The starting design was a 124-residue nanobody modelled against a largely helical face of a DUF3791 domain-containing protein from Coriobacteriia. All structures and outcomes described here came from a prediction model, and no binding was measured.

Target sequence: MGFLTGWCNEQTGCEGDYMAQSKNDAIFFVVWLLNHVAREWGKSTAETYRLLESVDIVSGYLYPSYDVLHAMGREALVEDVTLLARKRGLSV

Starting nanobody: AVQLQASGGGFVQPGGSLRLSCAASGFTREFKLSGWFRQAPGKEREFVSYIRWDGDSTYYADSVKGRFTISRDNSKNTVYLQMNSLRAEDTATYYCAKLLEYPSGGYYSYYSYWGQGTQVTVSS

Backbone model:
Amino acid sequence: MGFLTGWCNEQTGCEGDYMAQSKNDAIFFVVWLLNHVAREWGKSTAETYRLLESVDIVSGYLYPSYDVLHAMGREALVEDVTLLARKRGLSV
Amino acid sequence: AVQLQASGGGFVQPGGSLRLSCAASGFTREFKLSGWFRQAPGKEREFVSYIRWDGDSTYYADSVKGRFTISRDNSKNTVYLQMNSLRAEDTATYYCAKLLEYPSGGYYSYYSYWGQGTQVTVSS
């Protein structure tokens, strides 16, 4: 499903194996990031997930933006997620 | 389609300065985040700096803090990286990336774009 990917078919996007590999990498990244955000907030990972998803950050931001976000450093990512959560009304 | 053009690379001696630019063209929406990354041959791509549009927060990798400054123009279509006190270790291809935030039906969609690299070589 590559948007503007250049080596994939423009109308159908990238097929199966690329999508499956990208999905697995994104899941690992999101779990890794959730653990670090949780540590910063002093909360369990489960509670951190519920808070972030209550304002659509996991599904609506982390996964769709994986390509850029996973290349960023840990401290930058934790602050980015925290600032977005605060902007969306969470007390964190 | 959105296209990113990174420019401003070159050859410079240690201690010198360069200013990189990342210009967006085509139909664009507001940027959520704009960042600079670099990759030297045989190494993994490394985060350098980012700037957020919705809060104007900036972040820097430890290796560049105090030497590099990220900024943007008022139109929000160009992002700059001022690189001072350059070292041989800064030699790399520098890439810009942007996340666009697109409102749709009461939600937000995000799209990522990468520019072509611009070469920075720091050597005597």

Numbering runs sequentially along each chain and follows no antibody scheme. The nanobody sat with its framework as well as its loops against the target. Its Phe37, Phe47 and Trp114, together with Leu33, Tyr50, Ala97, Leu99 and Ser112, covered a hydrophobic patch formed by target Val68, Ala71, Met72 and Ala76. Alongside, binder Lys32 and Arg52 paired with target Asp80, binder Asp54 paired with target Lys87, and Tyr110 of CDR3 rested on target Gly60 and Tyr61.

## Tyrosine 110 to asparagine

The first variant put a small amide in place of binder Tyr110, which lay against target Gly60 and Tyr61 and hydrogen-bonded to Arg88. The predicted effect was strongly negative. The nanobody could no longer be placed reliably, perhaps because asparagine lacks both the broad surface and the reach of tyrosine.

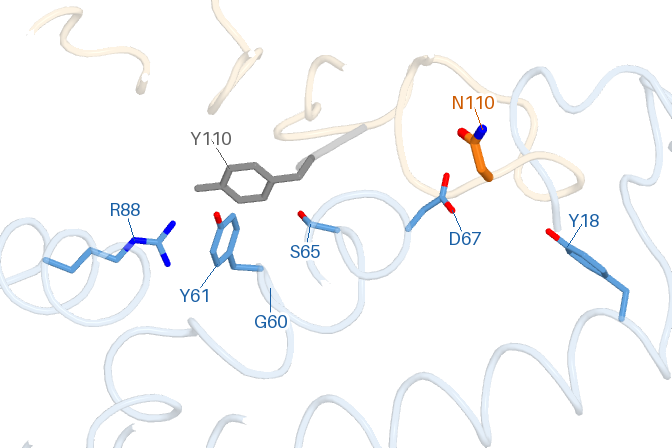
Tyrosine 110 (gray) to asparagine (orange), overlaid on the earlier pose, with target Tyr18, Gly60, Tyr61, Ser65, Asp67 and Arg88 in blue. The close-ups each come from a single predicted structure, whose polar contacts are dashed; the discussion ignores those that don't recur across predictions.

## Tyrosine 110 to valine

Valine next replaced the same binder ring beside target Gly60, Tyr61 and Arg88. This too had a large negative predicted effect and left the binding mode uncertain. A small hydrophobic group apparently could not stand in for the ring and its hydroxyl.

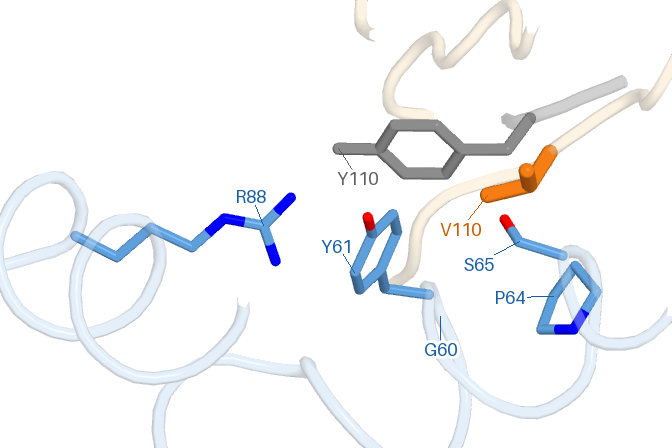
Tyrosine 110 to valine, superimposed on the earlier pose near target Gly60, Tyr61 and Arg88.

## Serine 57 to isoleucine, tyrosine 59 to valine, tyrosine 111 to leucine

Of these binder residues, Ser57 grazed target Leu83, Tyr59 lay against target Ala76 and Glu79 and hydrogen-bonded to the latter, and Tyr111 had no persistent partner. Together the substitutions were negative in the prediction, and no dependable pose emerged. Losing the Tyr59 contacts is a plausible cause, although that substitution was never tested alone.

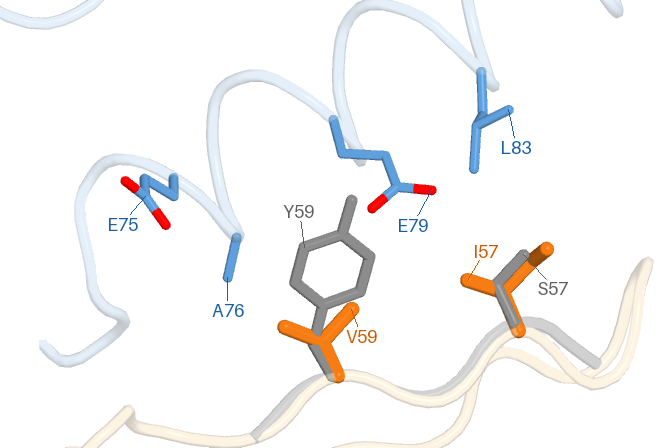
Tyrosine 59 to valine and serine 57 to isoleucine, overlaid on the earlier pose with target Glu75, Ala76, Glu79 and Leu83.

## Tyrosine 110 to histidine

Here a smaller aromatic ring replaced the binder tyrosine that met target Gly60, Tyr61 and Arg88. The predicted effect was negative, though less severe than with asparagine or valine. Placement was again uncertain, but the milder loss suggests that a flat, hydrogen-bonding ring preserved part of what tyrosine supplied.

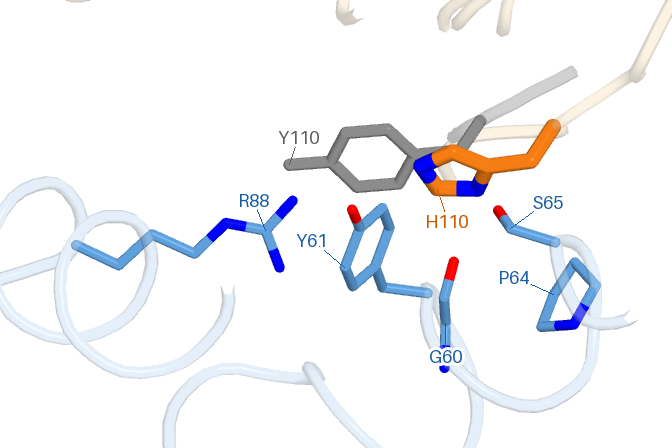
Tyrosine 110 to histidine beside target Gly60, Tyr61, Pro64, Ser65 and Arg88.

## Leucine 99 to tyrosine

Binder Leu99, in CDR3, sat against target Ser65 and Val68. Exchanging it for tyrosine produced a strongly negative predicted effect. There was no trustworthy pose to inspect, but a long, rigid ring with a polar tip may have been too much for the space beside the hydrophobic patch.

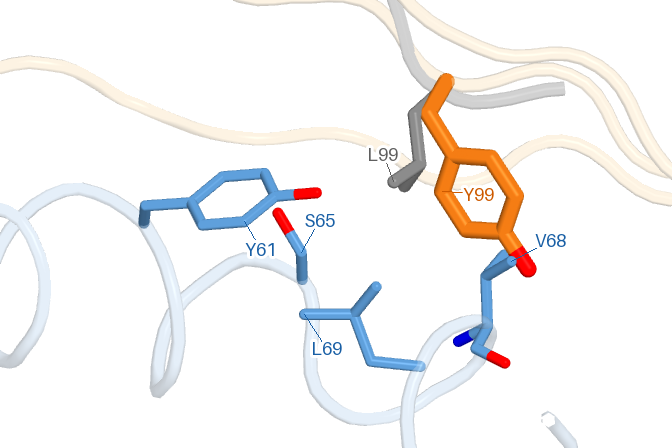
Leucine 99 to tyrosine, placed on the earlier pose among target Tyr61, Ser65, Val68 and Leu69.

## Tyrosine 110 to isoleucine

This variant offered isoleucine to the target surface around Gly60, Tyr61 and Arg88, where binder Tyr110 had been. The effect was predicted to be strongly negative, and the nanobody found no well-defined position. As with valine, aliphatic surface seemed a poor replacement for the phenol.

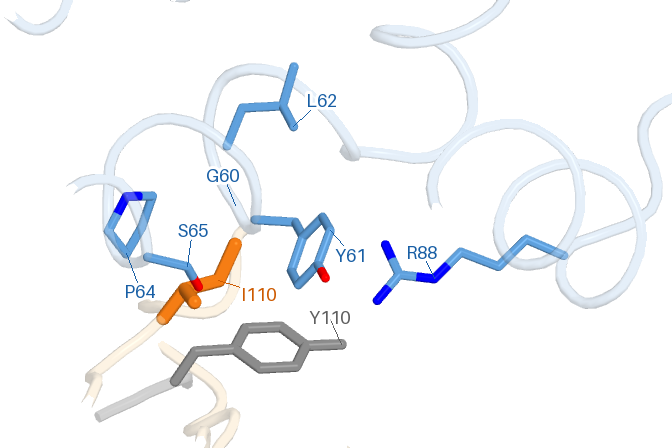
Tyrosine 110 to isoleucine, overlaid on the earlier pose near target Gly60, Tyr61, Leu62 and Arg88.

## Tyrosine 50 to methionine

In CDR2, Tyr50 touched target Met72 and Ala76 and hydrogen-bonded to the Ala76 backbone. With methionine there, the predicted effect was about neutral, and the substitution was not retained. Met50 kept only the Met72 contact. The pose shifted, separating binder Lys32 from target Leu84 and binder Phe47 from target Ala76, but also drawing binder Asp62 away from the like-charged target Glu75. That relief may have offset the losses.

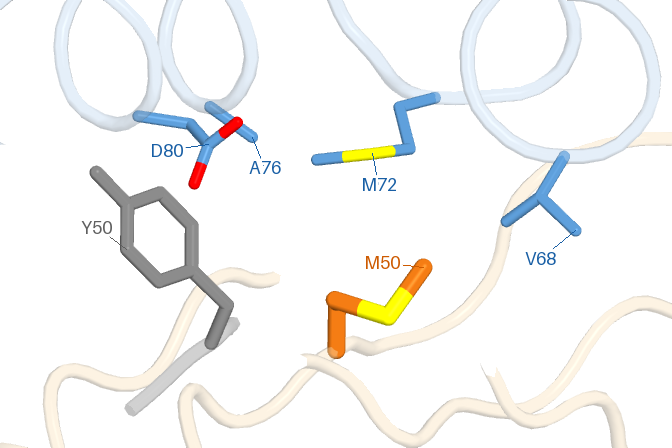
Tyrosine 50 to methionine with target Val68, Met72, Ala76 and Asp80.

## Tyrosine 111 to glutamate

Binder Tyr111, which made no lasting contact with the target, became glutamate. The prediction was essentially unchanged, and the parent sequence stood. Glu111 likewise found no partner, which probably explains the tolerance, although a shift in pose took binder Arg52 off target Leu83 and binder Tyr110 off target Gly60.

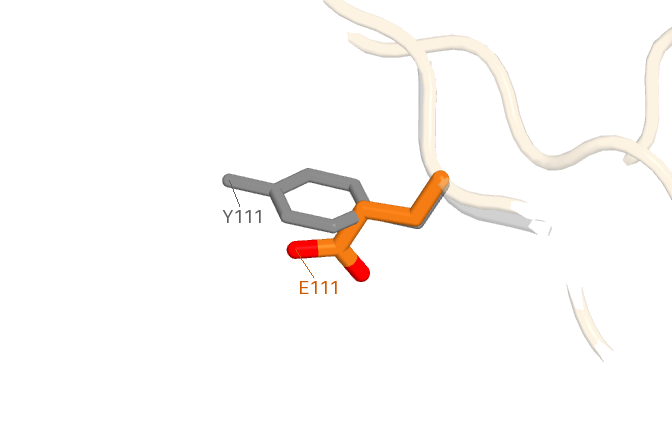
Tyrosine 111 to glutamate, with the old binder overlaid on the new pose and no target residue near enough to draw.

## Serine 57 to arginine

Arginine replaced binder Ser57, which only brushed target Leu83. The predicted effect was roughly neutral, so the starting design remained the parent sequence. Arg57 formed a salt bridge with target Glu79, and in the altered pose binder Tyr107 reached target Val55 and Arg88, while binder Asp62 moved clear of target Glu75. However, binder Phe47 and Tyr110 lost target Ala76 and Gly60, respectively, so gains and losses may have cancelled.

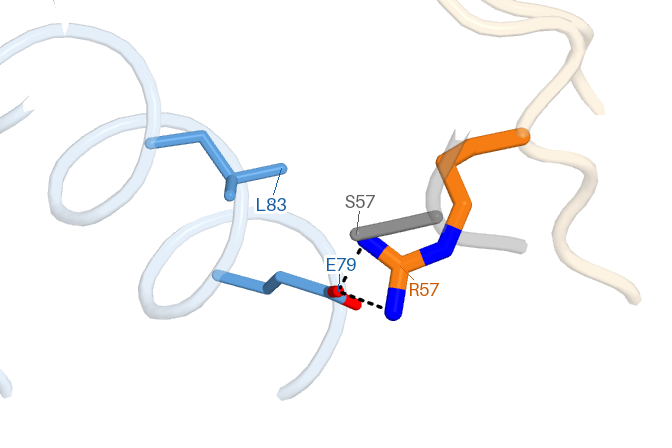
Serine 57 to arginine next to target Glu79 and Leu83.

## Arginine 52 to lysine, tyrosine 110 to aspartate, serine 112 to glycine

Binder Arg52 paired with target Asp80 and leaned on Leu83, binder Tyr110 met target Gly60, Tyr61 and Arg88, and binder Ser112 touched target Val68. Replacing all three gave a large negative predicted effect and no reliable placement. Given the earlier variants, removing the Tyr110 ring could have been enough, so little can be concluded about the other two positions.

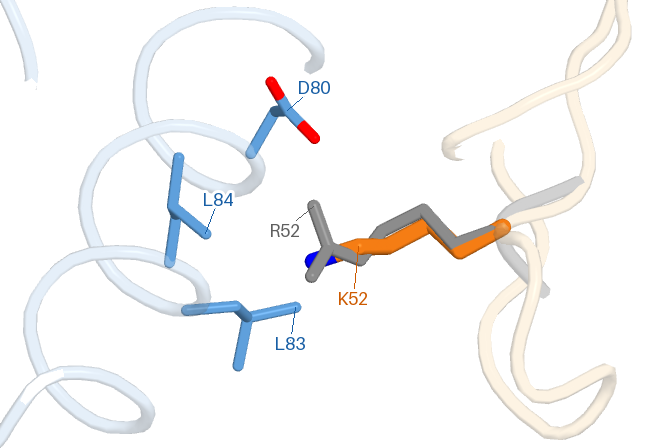
Arginine 52 to lysine, superimposed on the earlier pose with target Asp80, Leu83 and Leu84.

## Lysine 32 to tyrosine, leucine 99 to isoleucine, tyrosine 102 to arginine

Lys32 of CDR1 lay along target Tyr61 and Leu84, with a hydrogen bond to Tyr61 and a salt bridge to Asp80. Binder Leu99 touched target Ser65 and Val68, while binder Tyr102 had no stable contact. The combined predicted effect was strongly positive, and this variant became the parent sequence.

In a shifted pose, Tyr32 lay against target Tyr61, Asp80 and Leu84 and hydrogen-bonded to Asp80. Ile99 contacted target Tyr61, Val68 and Leu69, while Arg102 remained unengaged. Binder Arg52 gained a hydrogen bond to the target Asp80 backbone, binder Asp62 moved away from target Glu75, and binder Tyr110 lost its contact with target Gly60. Fuller hydrophobic packing around target Tyr61 is a likely explanation, but the gain cannot be assigned to one substitution from this variant.

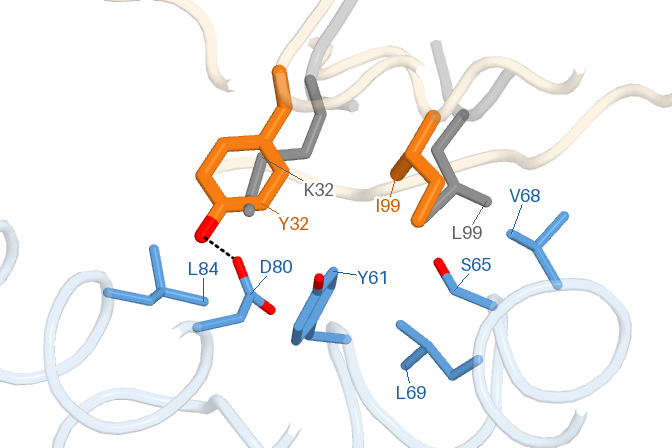
Lysine 32 to tyrosine and leucine 99 to isoleucine among target Tyr61, Ser65, Val68, Leu69, Asp80 and Leu84.

## Tyrosine 108 to glutamate

Binder Tyr108 made only glancing contact with target Gly60 and Arg88. Substituting glutamate had a negative predicted effect. Glu108 did form a salt bridge and a backbone hydrogen bond with Arg88, but binder Arg52 lost its hydrogen bond to the target Asp80 backbone. The new ion pair perhaps failed to repay that loss and the cost of stripping water from the charges.

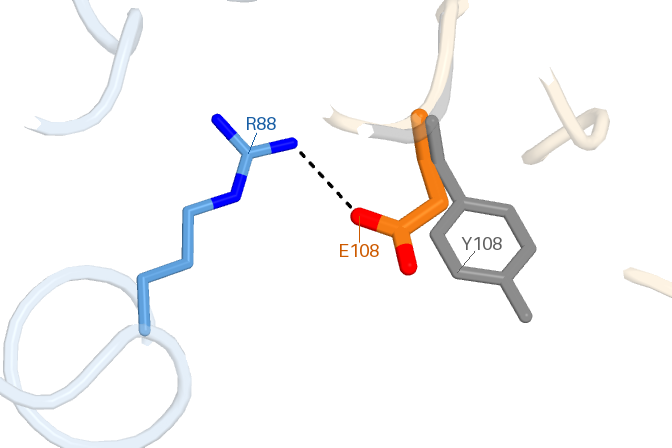
Tyrosine 108 to glutamate beside target Arg88, with the old binder superimposed on the new pose.

## Isoleucine 99 to valine

This substitution trimmed one carbon from binder Ile99, which was nestled against target Tyr61, Val68 and Leu69. The predicted effect was large and negative. Val99 touched Ser65 and Val68, as the original leucine had, and missed Tyr61 and Leu69. Taken with the tyrosine variant, this suggests a site that is sensitive to shape, where isoleucine supplied reach without excess bulk.

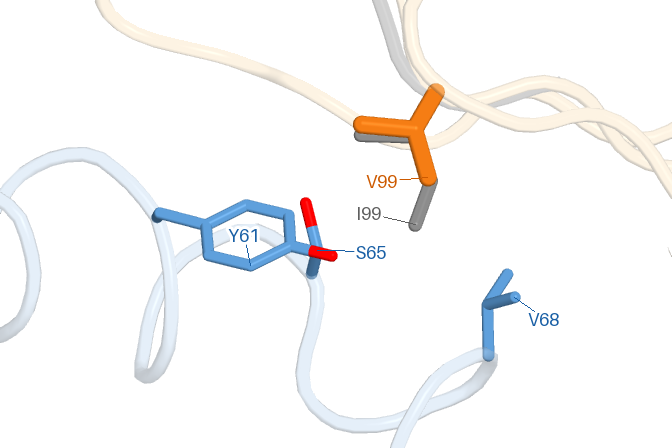
Isoleucine 99 to valine near target Tyr61, Ser65 and Val68, with the old binder overlaid on the new pose.

## Proline 103 to arginine

Pro103 in CDR3 had no regular contact with the target. Changing it to arginine was positive in the prediction, and the substitution was carried forward. Arg103 had no steady partner either. Elsewhere, binder Tyr50 gained a hydrogen bond to the target Asp80 backbone and binder Tyr107 left target Asp56. These contacts do not clearly explain the gain, which may reflect a change in loop conformation or charge.

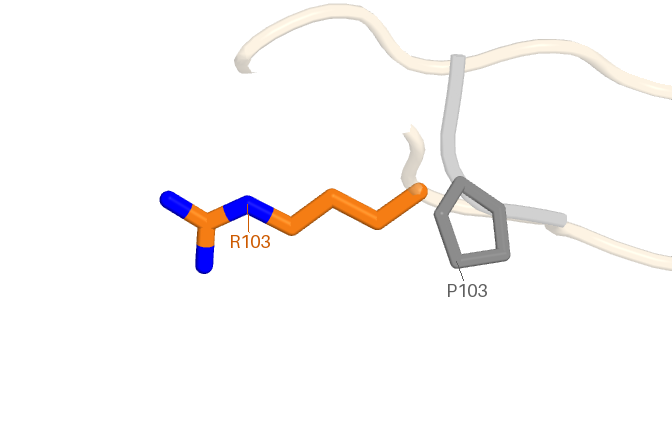
Proline 103 to arginine, with the old binder set on the new pose and no target residue within drawing range.

## Tyrosine 110 to isoleucine in the updated parent sequence

Binder Tyr110, now resting on both target Gly60 and Tyr61 and hydrogen-bonded to Arg88, was again replaced by isoleucine. Once more the predicted effect was strongly negative, but this time the contacts could be read. Ile110 touched target Tyr61 and Pro64, giving up Gly60 and the Arg88 hydrogen bond. Binder Ser112 and Trp114 also lost target Val68 and Ala71, respectively, and a new salt bridge from binder Glu101 to target Arg88 did not compensate. Tyr110 therefore seemed to help seat the stretch of chain that follows it.

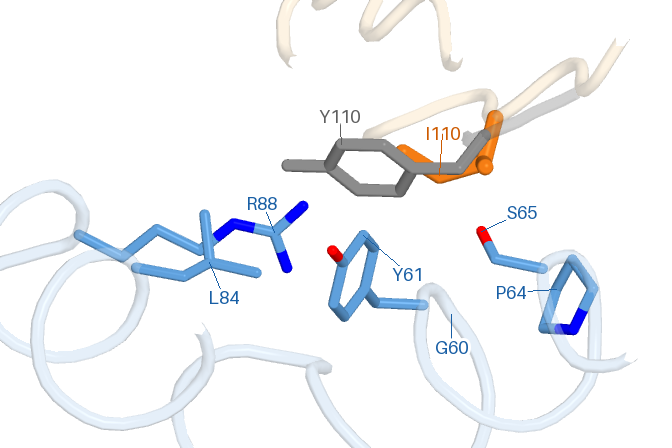
Tyrosine 110 to isoleucine with target Gly60, Tyr61, Pro64, Ser65, Leu84 and Arg88.

## Tryptophan 53 to aspartate

Trp53 of CDR2 leaned against target Lys87. Aspartate in its place gave a positive predicted effect and joined the parent sequence. Asp53 formed a salt bridge with Lys87, and binder Glu101 gained one with target Arg88. A carboxylate probably suited this basic end of the helix better than a bulky indole did.

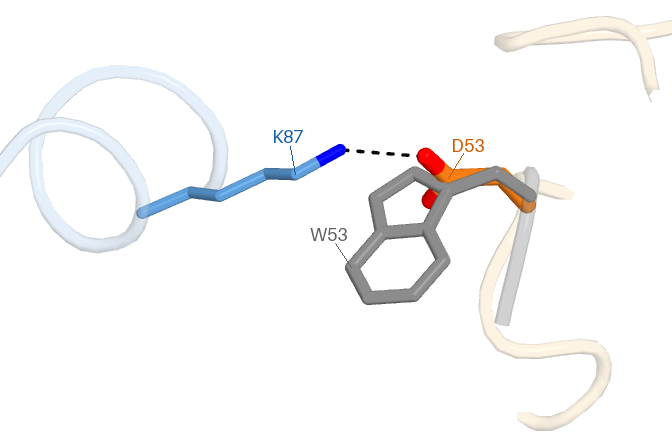
Tryptophan 53 to aspartate beside target Lys87.

## Tyrosine 50 to leucine, arginine 52 to isoleucine, tyrosine 110 to tryptophan

Binder Tyr50 covered target Met72, Ala76 and Asp80, hydrogen-bonding to the backbone of Ala76 and Asp80. Binder Arg52 held target Asp80 by both side chain and backbone and touched Leu83, while binder Tyr110 engaged target Gly60, Tyr61 and Arg88. The three substitutions had a strongly negative predicted effect and were not kept.

Leu50 retained only Met72, and Ile52 merely rested against Asp80. Trp110 contacted target Tyr61 and Leu84 and hydrogen-bonded to the Gly60 backbone. As the pose moved, binder Tyr32 lost its packing against target Asp80, binder Asp53 its bridge to target Lys87, and binder Tyr59 its contact with target Glu75. Depriving Asp80 of polar partners was probably costly, although the tryptophan may also have contributed.

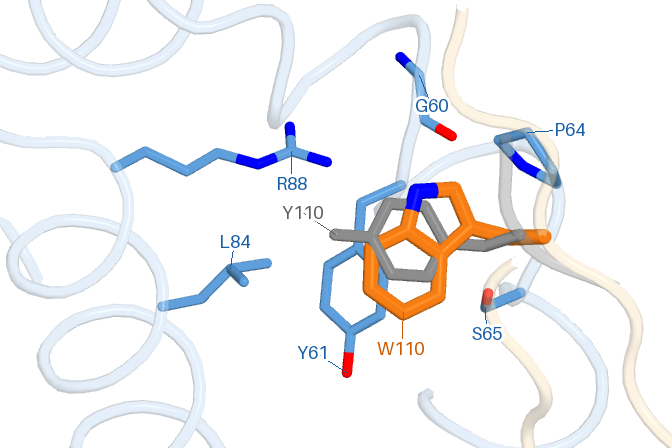
Tyrosine 110 to tryptophan among target Gly60, Tyr61, Pro64, Ser65, Leu84 and Arg88.

## The resulting design and the target's preferences

The best design carried lysine 32 to tyrosine, tryptophan 53 to aspartate, leucine 99 to isoleucine, tyrosine 102 to arginine and proline 103 to arginine. Relative to the start, their predicted effect was strongly positive, and the interface was modelled with confidence.

Final nanobody: AVQLQASGGGFVQPGGSLRLSCAASGFTREFYLSGWFRQAPGKEREFVSYIRDDGDSTYYADSVKGRFTISRDNSKNTVYLQMNSLRAEDTATYYCAKILERRSGGYYSYYSYWGQGTQVTVSS

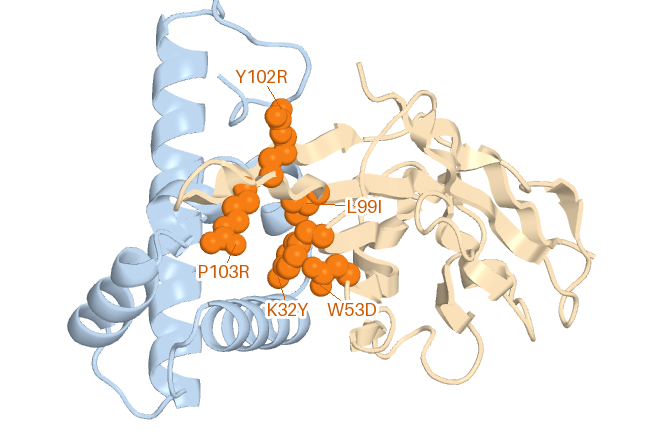
The whole final complex, with the target in pale blue, the binder in pale orange and side chains that differ from the start as orange spheres.

The predictions favored a binder that covered target Val68, Ala71, Met72 and Ala76 with framework aromatics, here Phe37, Phe47 and Trp114, although these were never varied. The clearest preferences lay in CDR3. Position 99 did best with isoleucine, reaching target Tyr61, Val68 and Leu69, and position 110 with tyrosine, lying on target Gly60 and Tyr61 while hydrogen-bonding to Arg88. Around target Asp80, the favored arrangement combined packing and hydrogen bonds from binder Tyr32, Tyr50 and Arg52, though methionine was tolerated at 50 in the starting design. An aspartate at binder position 53 suited target Lys87, and arginine was preferred to proline at 103 without steady contact of its own.

The predictions argued against small or aliphatic side chains at binder position 110, and less strongly against histidine. They also disfavored valine or tyrosine at 99, and the combinations that put aliphatic residues at 50 and 52 or at 57 and 59. An added salt bridge was no guarantee of stronger predicted binding, being favorable at 53, neutral at 57 and unfavorable at 108. The charge pair that helped was one that left the hydrophobic packing and the network around target Asp80 intact.